# Designing a nanobody against Ribonuclease Z

The target, Ribonuclease Z from Robertkochia: MIIDSNESTTLITQESISLPTFRERLTEAYSKFKNDNIIVNLLAFTGISAGDLMELHELAMDHLNSGKSFVIVNDSVNYDEVNNDLVVVPTVKEAYDLIEMDEIARDLDA

The starting nanobody, numbered sequentially along the chain: QVQLQESGGGLVQAGGSLRLSCAASGTISNIRLSGWYRQAPGKERELVAGIISAGVTKYADSVKGRFTISRDNAKNTVYLQMNSLKPEDTAVYYCAVLIRPPGSRHGKSLYWGQGTQVTVSS

Predicted structure:
């Protein structure tokens, strides 16, 4: 698990381990970046299902409820099957773009 | 899916005006933010203007007082009125929308147009 923090956004890159193991490691490290927007880069996961992503659902919802963005990056999942409360995008660039717009929307709503 | 179609770009003299349009089509639900971005050659894409559903707007400092974002909810169209154009405004202009999918509490989807060229000659 590679962690790269920049101002208010933390990029977490994970290579192939099981998603339950990754969720445990992410939970253990969460206090370090809980106040940031989070990008979880799972591009190394090439056989992932929408059901596999549900492993991250509780953590993602808790983070989103705290008023920060949580974005998963993967380009092999069937997006039509992904739980519609999860935010999944095909590239890290799009994750940053989405977070920028999400922050603008939050600022303007405030 | 949502598709965005920009129009209204072109070549204009410095001091001139252009009006950009961004028509959204497809399965459109709760639009959280509509925006215009621009990218000049060799530069990063930057926010020009944004508008949320409540009508609150944001502008880049470089365009304040010259550009106006507006929307027509009945047509699912966002406009950028660009007045007092300068050569520095030359860029490809992209429409972007952030929407919440139907039935979602936390979901967000970002859509981009293909861009429209604006060229301001001195």
């Amino acid at each position: 698990m590679i962690i790269d923090s920049n101002e208010s956004t933390t990029l977490i890159t994970q290579e192939s381990i099981s998603l339950p193991t990754f969720r445990e490691r992410l939970t253990e490290a969460y206090s370090k970046f809980k106040n940031d927007n989070i990008i979880v880069n799972l591009l190394a996961f090439t056989g992932i299902s929408a059901g596999d992503l549900m492993e991250l659902h509780e953590l993602a919802m808790d983070h989103l409820n705290s008023g920060k963005s949580f974005v998963i990056v993967n380009d092999s999942v069937n997006y039509d099957e992904v739980n519609n409360d999860l935010v999944v995008v095909p590239t890290v660039k799009e994750a940053y773009d989405l977070i920028e717009m999400d922050e603008i929307a939050r600022d303007l709503d405030a | 899916q949502v598709q965005l179609q920009e129009s209204g770009g072109g070549l204009v003299q410095a001091g001139g005006s252009l009006r950009l349009s961004c028509a959204a089509s497809g399965t459109i639900s709760n639009i959280r933010l509509s925006g215009w971005y621009r990218q000049a050659p060799g530069k990063e894409r930057e926010l020009v203007a944004g508008i949320i559903s409540a009508g609150v707007t944001k502008y880049a400092d470089s365009v304040k007082g010259r550009f106006t974002i507006s929307r027509d909810n009945a047509k699912n169209t966002v406009y950028l009125q660009m007045n007092s154009l300068k050569p520095e405004d030359t860029a490809v202009y992209y429409c972007a929308v952030l929407i919440r999918p139907p039935g979602s509490r936390h979901g967000k989807s970002l859509y981009w147009g293909q861009g429209t060229q604006v060229t301001v000659s001195s």

All structures and binding effects here are model predictions, not experimental findings.

## H to L at position 106, L to T at position 110

Incorporating these two CDR3 changes is predicted to reduce affinity sharply. In the baseline (the best design so far), binder H106 rests against target M61, L64, N65 and D85 and hydrogen bonds to N65, while binder L110 lies against target D97, L98 and M101. Leucine cannot make that side-chain bond, and threonine offers less hydrophobic surface. Either could matter, but the candidate cannot be placed reliably and is set aside.

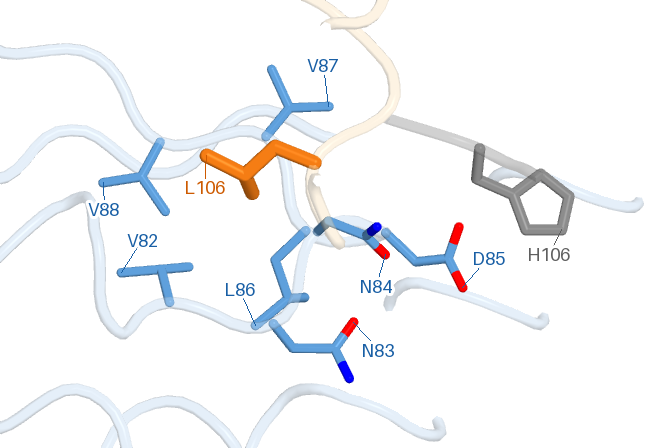
H to L at 106, overlaid on the baseline pose near target N84, D85 and V87, with the old side chain gray, the new one orange and target residues blue. The close-ups each come from a single predicted structure, whose polar contacts are dashed; only those that persist from model to model count as bonds in the text.

## H to Y at position 106, G to D at position 107

This pair is predicted to be strongly unfavorable for binding. Neither new residue holds a consistent contact, and binder P102 loses its backbone hydrogen bond to target N84. Binder G107 only grazes target N84, D85 and V87, so aspartate might crowd the loop or repel D85. The two effects cannot be separated here, and the baseline stands.

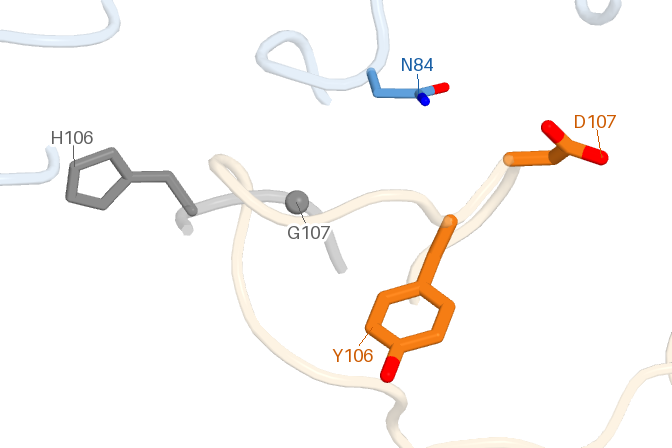
H to Y at 106 and G to D at 107 near target N84, with the old binder overlaid on the new pose.

## G to K at position 103

In the model, this CDR3 change appears highly detrimental to binding. The glycine just brushes target N84, and lysine finds no lasting partner. Nearby, binder R105 loses its backbone hydrogen bond to target D85, and binder H106 leaves target M61 and L64. Glycine permits unusual backbone angles, which this loop may need, so the baseline is kept.

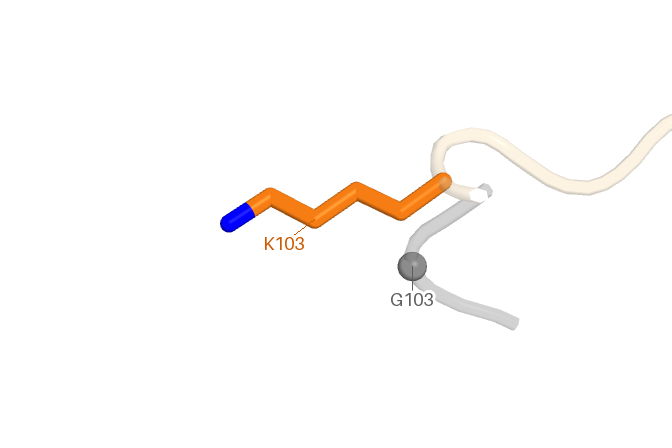
G to K at 103, with the old binder overlaid on the new pose and no target residue close enough to draw.

## T to I at position 57, A to Y at position 96

Incorporating both changes is expected to lower affinity greatly. Binder T57, in CDR2, only skims target L108, while binder A96, at the base of CDR3, sits against target M101. Tyrosine may be too bulky there, but with no dependable pose, neither change can be singled out. Both are dropped.

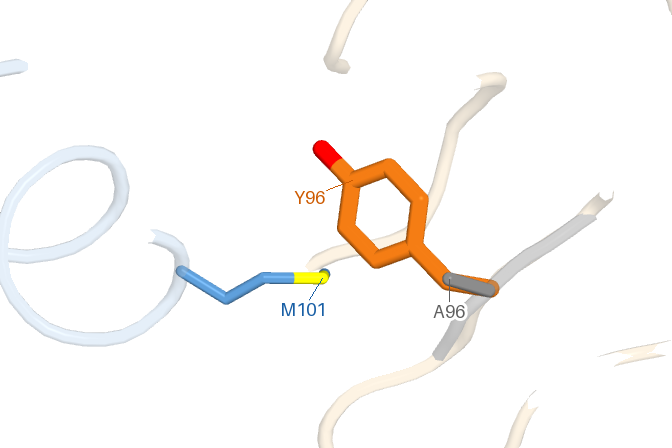
A to Y at 96, overlaid on the baseline pose beside target M101.

## L to Q at position 33, G to L at position 107

This combination is computed to be very unfavorable for binding. Binder L33, in CDR1, covers target M101 and I104, a hydrophobic patch that may suit glutamine's amide poorly. Leucine at 107 also adds bulk where CDR3 passes the target's N84–D85 loop. The model finds no convincing arrangement, so both explanations are tentative and the baseline remains.

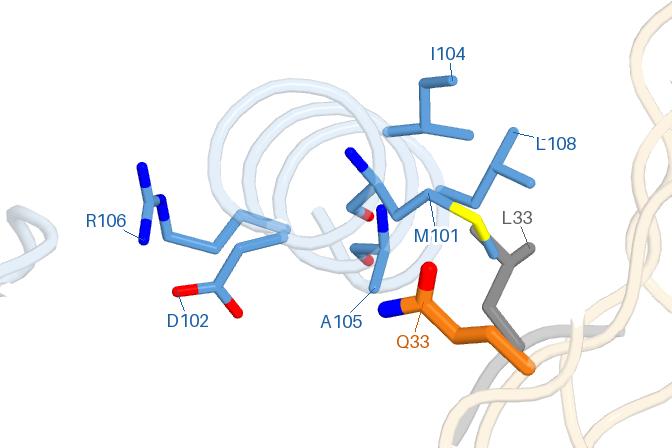
L to Q at 33, overlaid on the baseline pose near target M101, I104 and A105.

## T to I at position 57

On its own, this change appears severely detrimental to predicted binding and is discarded. The complex again cannot be placed reliably, which the threonine's faint contact with target L108 does not explain. Because isoleucine alone is enough, the earlier pairing tells us little about tyrosine at 96.

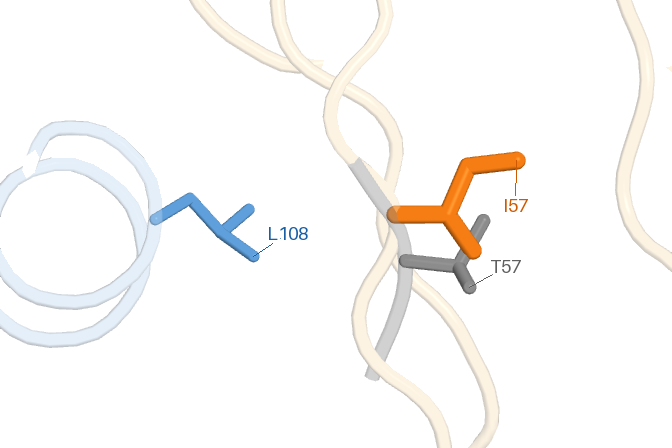
T to I at 57, beside target L108.

## G to H at position 103, L to K at position 110

Incorporating this pair is predicted to cut affinity steeply. Histidine replaces the flexible glycine near target N84, while lysine brings a charge to where leucine meets target L98 and M101. Target D97 is a possible partner for that charge, but no trustworthy pose emerges. Either change could be responsible, and neither is kept.

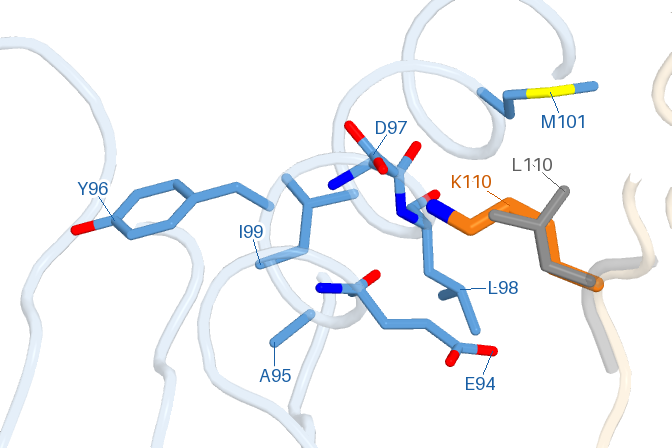
L to K at 110, overlaid on the baseline pose near target D97, L98 and M101.

## L to T at position 110

This single change is modelled as strongly unfavorable for binding, so leucine stays. Without its contacts to target D97, L98 and M101, the binder has no well-defined placement. The site probably needs a sizeable nonpolar side chain. This could also account for the first candidate's result, leaving leucine at 106 unjudged.

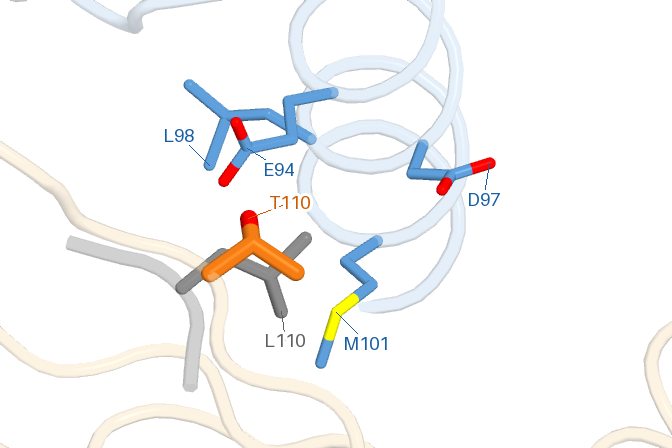
L to T at 110, among target E94, D97, L98 and M101.

## P to Y at position 101, R to E at position 105

These CDR3 changes appear largely inconsequential for predicted binding. Tyrosine settles against target N84, which proline only grazed, and binder K108 gains contact with target V87. However, the backbone hydrogen bonds from binder 102 to target N84, and from binder 105 and 106 to target D85, disappear. Gains and losses may cancel, and the baseline is unchanged.

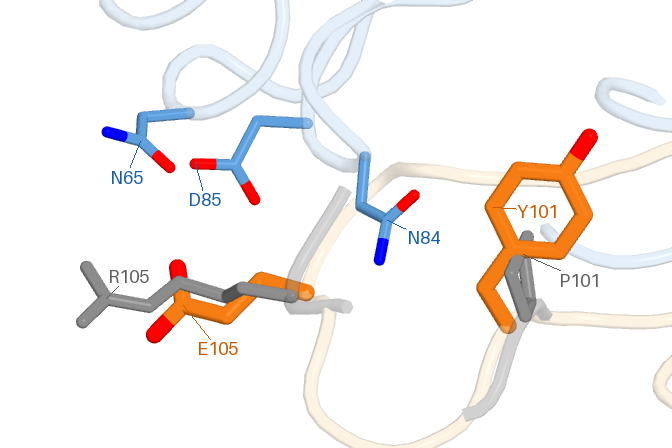
P to Y at 101 and R to E at 105, near target N65, N84 and D85.

## L to H at position 98, S to N at position 104

Incorporating these CDR3 changes is expected to weaken binding greatly. Binder L98 nestles against the target's own L98, M101 and D102, while binder S104 hydrogen bonds to target D85 and the backbone of N84. Histidine may be too polar for the first site, or asparagine too long for the second. The pose is too uncertain to say, and the candidate is set aside.

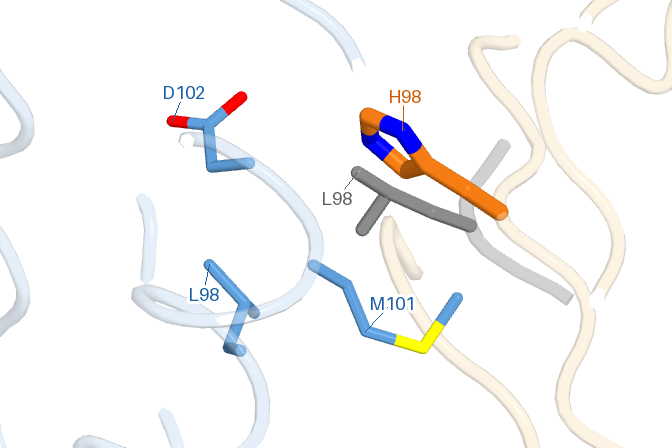
L to H at binder position 98, overlaid on the baseline pose near target L98, M101 and D102.

## G to L at position 103

This change is predicted to be highly unfavorable for binding and is not kept. Leucine makes no stable contact, the pose moves, and binder S104 and R105 lose their hydrogen bonds to target D85. Charged and hydrophobic replacements have now each fared badly alone, which suggests that glycine's role is to shape the loop.

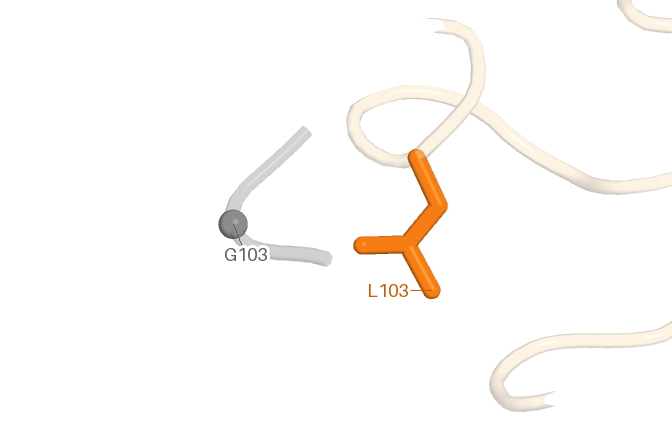
G to L at 103, with the old binder overlaid on the new pose and no target residue within drawing range.

## V to N at position 56, H to Y at position 106

Together, these changes appear beneficial to predicted binding, and the candidate becomes the baseline. Asparagine in CDR2 touches target L108, as valine did. Tyrosine keeps histidine's contacts with target M61, L64 and N65, along with the hydrogen bond to N65 and the backbone bond to D85.

A larger polar ring may fill this site better, but the contacts change little and neither change can take sole credit. Since tyrosine is accommodated here, aspartate at 107 is the likelier cause of the second candidate's result.

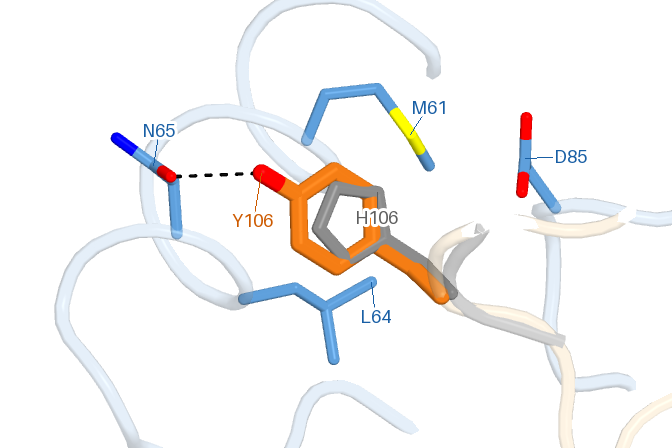
H to Y at 106, among target M61, L64, N65 and D85.

## L to T at position 33, Y to W at position 106

Incorporating this pair is predicted to leave affinity about the same. Threonine still meets target M101 and I104, and adds a hydrogen bond to the M101 backbone. Tryptophan occupies tyrosine's site but lacks its hydrogen bond to target N65, and binder R32 loses its salt bridge to target D109. These effects may offset each other, and the baseline keeps L33 and Y106.

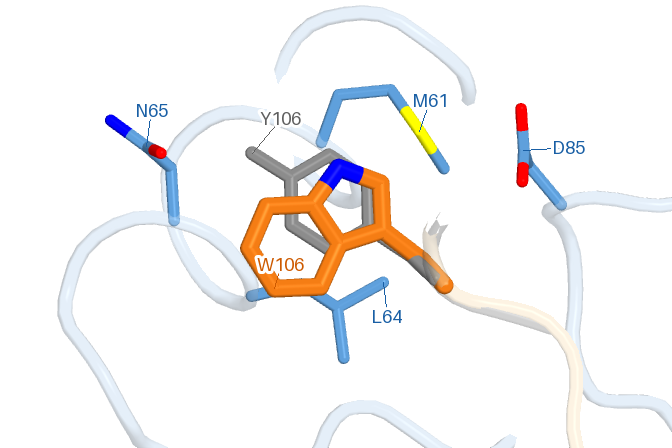
Y to W at 106, among target M61, L64, N65 and D85.

## R to K at position 32, R to E at position 105

This pair is computed to be roughly neutral for binding and is not carried forward. In CDR1, lysine gives up arginine's salt bridge to target D109 and only skims target A105, so that bridge may be dispensable. Glutamate at 105 retains the bond to target D85 this time. That bond uses the backbone, which may explain why a charge reversal is tolerated.

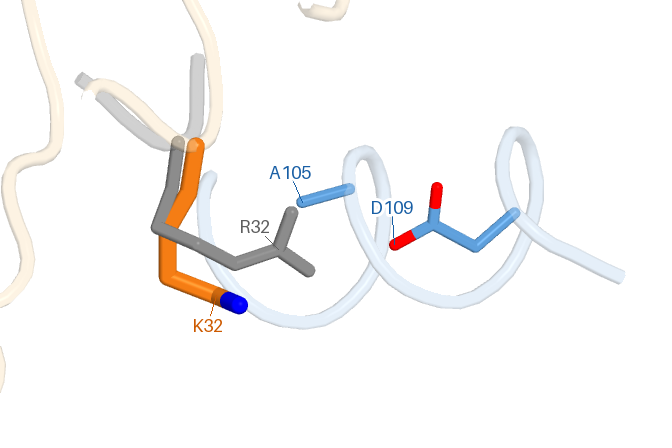
R to K at 32, near target A105 and D109.

## L to A at position 33

This change appears detrimental to predicted binding, so leucine remains. Alanine hardly reaches target M101 and loses I104, and binder A96 also parts from M101. New contacts elsewhere, including a hydrogen bond from binder N56 to the backbone of target L108, do not seem to compensate. Position 33 probably needs enough bulk to reach the patch, as leucine and threonine do.

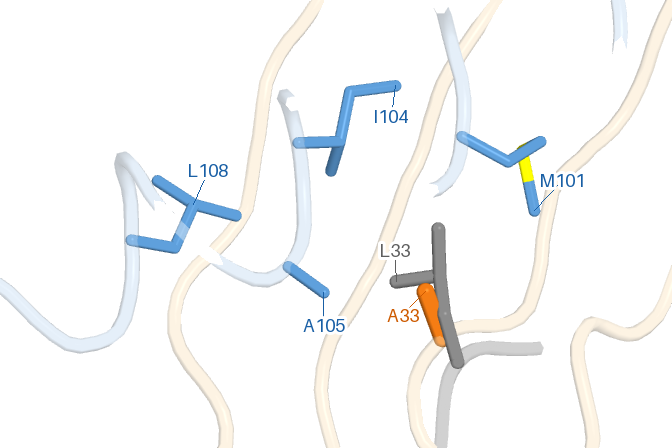
L to A at 33, near target M101, I104, A105 and L108.

## K to L at position 108

Incorporating this CDR3 change is predicted to boost affinity, making it the new baseline. Lysine formed a salt bridge with target D102. Leucine still touches D102 and also reaches target V87 and L98. Covering these nonpolar side chains seems to be worth more than the ion pair, even though binder R32 now sits near the like-charged target R106.

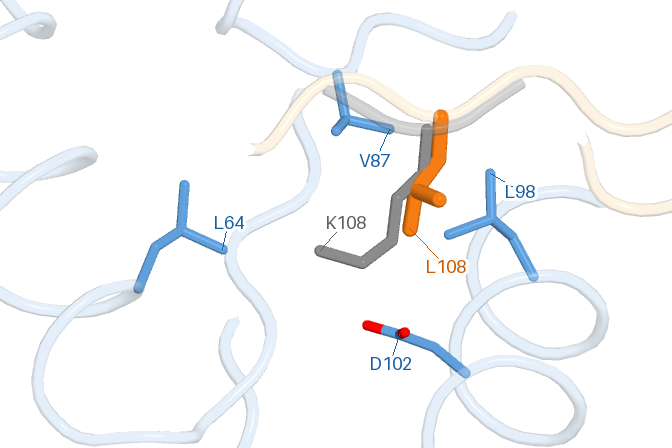
K to L at binder position 108, among target L64, V87, L98 and D102.

## The final design

The best design carries V to N at position 56, H to Y at position 106 and K to L at position 108. It is predicted to bind far better than the starting nanobody, with a confidently modelled interface.

Its sequence: QVQLQESGGGLVQAGGSLRLSCAASGTISNIRLSGWYRQAPGKERELVAGIISAGNTKYADSVKGRFTISRDNAKNTVYLQMNSLKPEDTAVYYCAVLIRPPGSRYGLSLYWGQGTQVTVSS

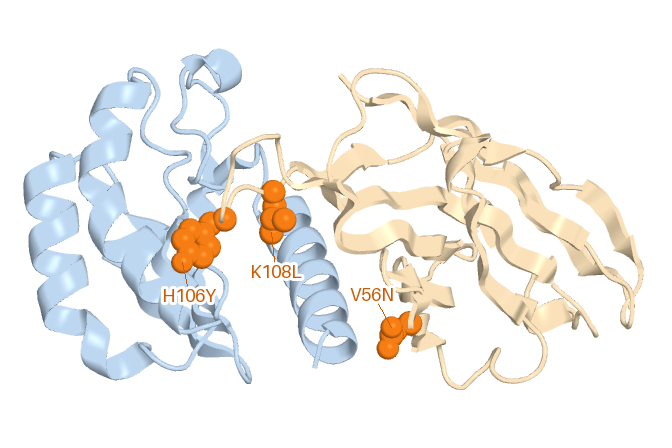
The final complex, with the target pale blue, the binder pale orange and the changed side chains as orange spheres.

## What this target wants from a binder

The predictions favor nonpolar cover over the target's C-terminal helical stretch and neighboring strand residue V87. Binder leucines 33, 98, 108 and 110 together cover target V87, L98, M101 and I104. Single changes support leucine over alanine at 33, over lysine at 108 and over threonine at 110. Binder Y37, L47 and I52 extend this surface, though they were never varied.

At the target's N84–D85 loop, the predictions favor preserving CDR3's shape and hydrogen bonds. That means keeping glycine at binder 103, and probably S104 and G107, which were changed only in pairs. Binder 106 suits an aromatic ring that lies against target M61 and L64, preferably one that can also hydrogen bond to N65.

Charge seems less decisive, with some latitude at binder 32 and 105. The predictions argue against shrinking the hydrophobic contacts, adding large side chains at 103, and placing isoleucine at 57, even though that position scarcely meets the target.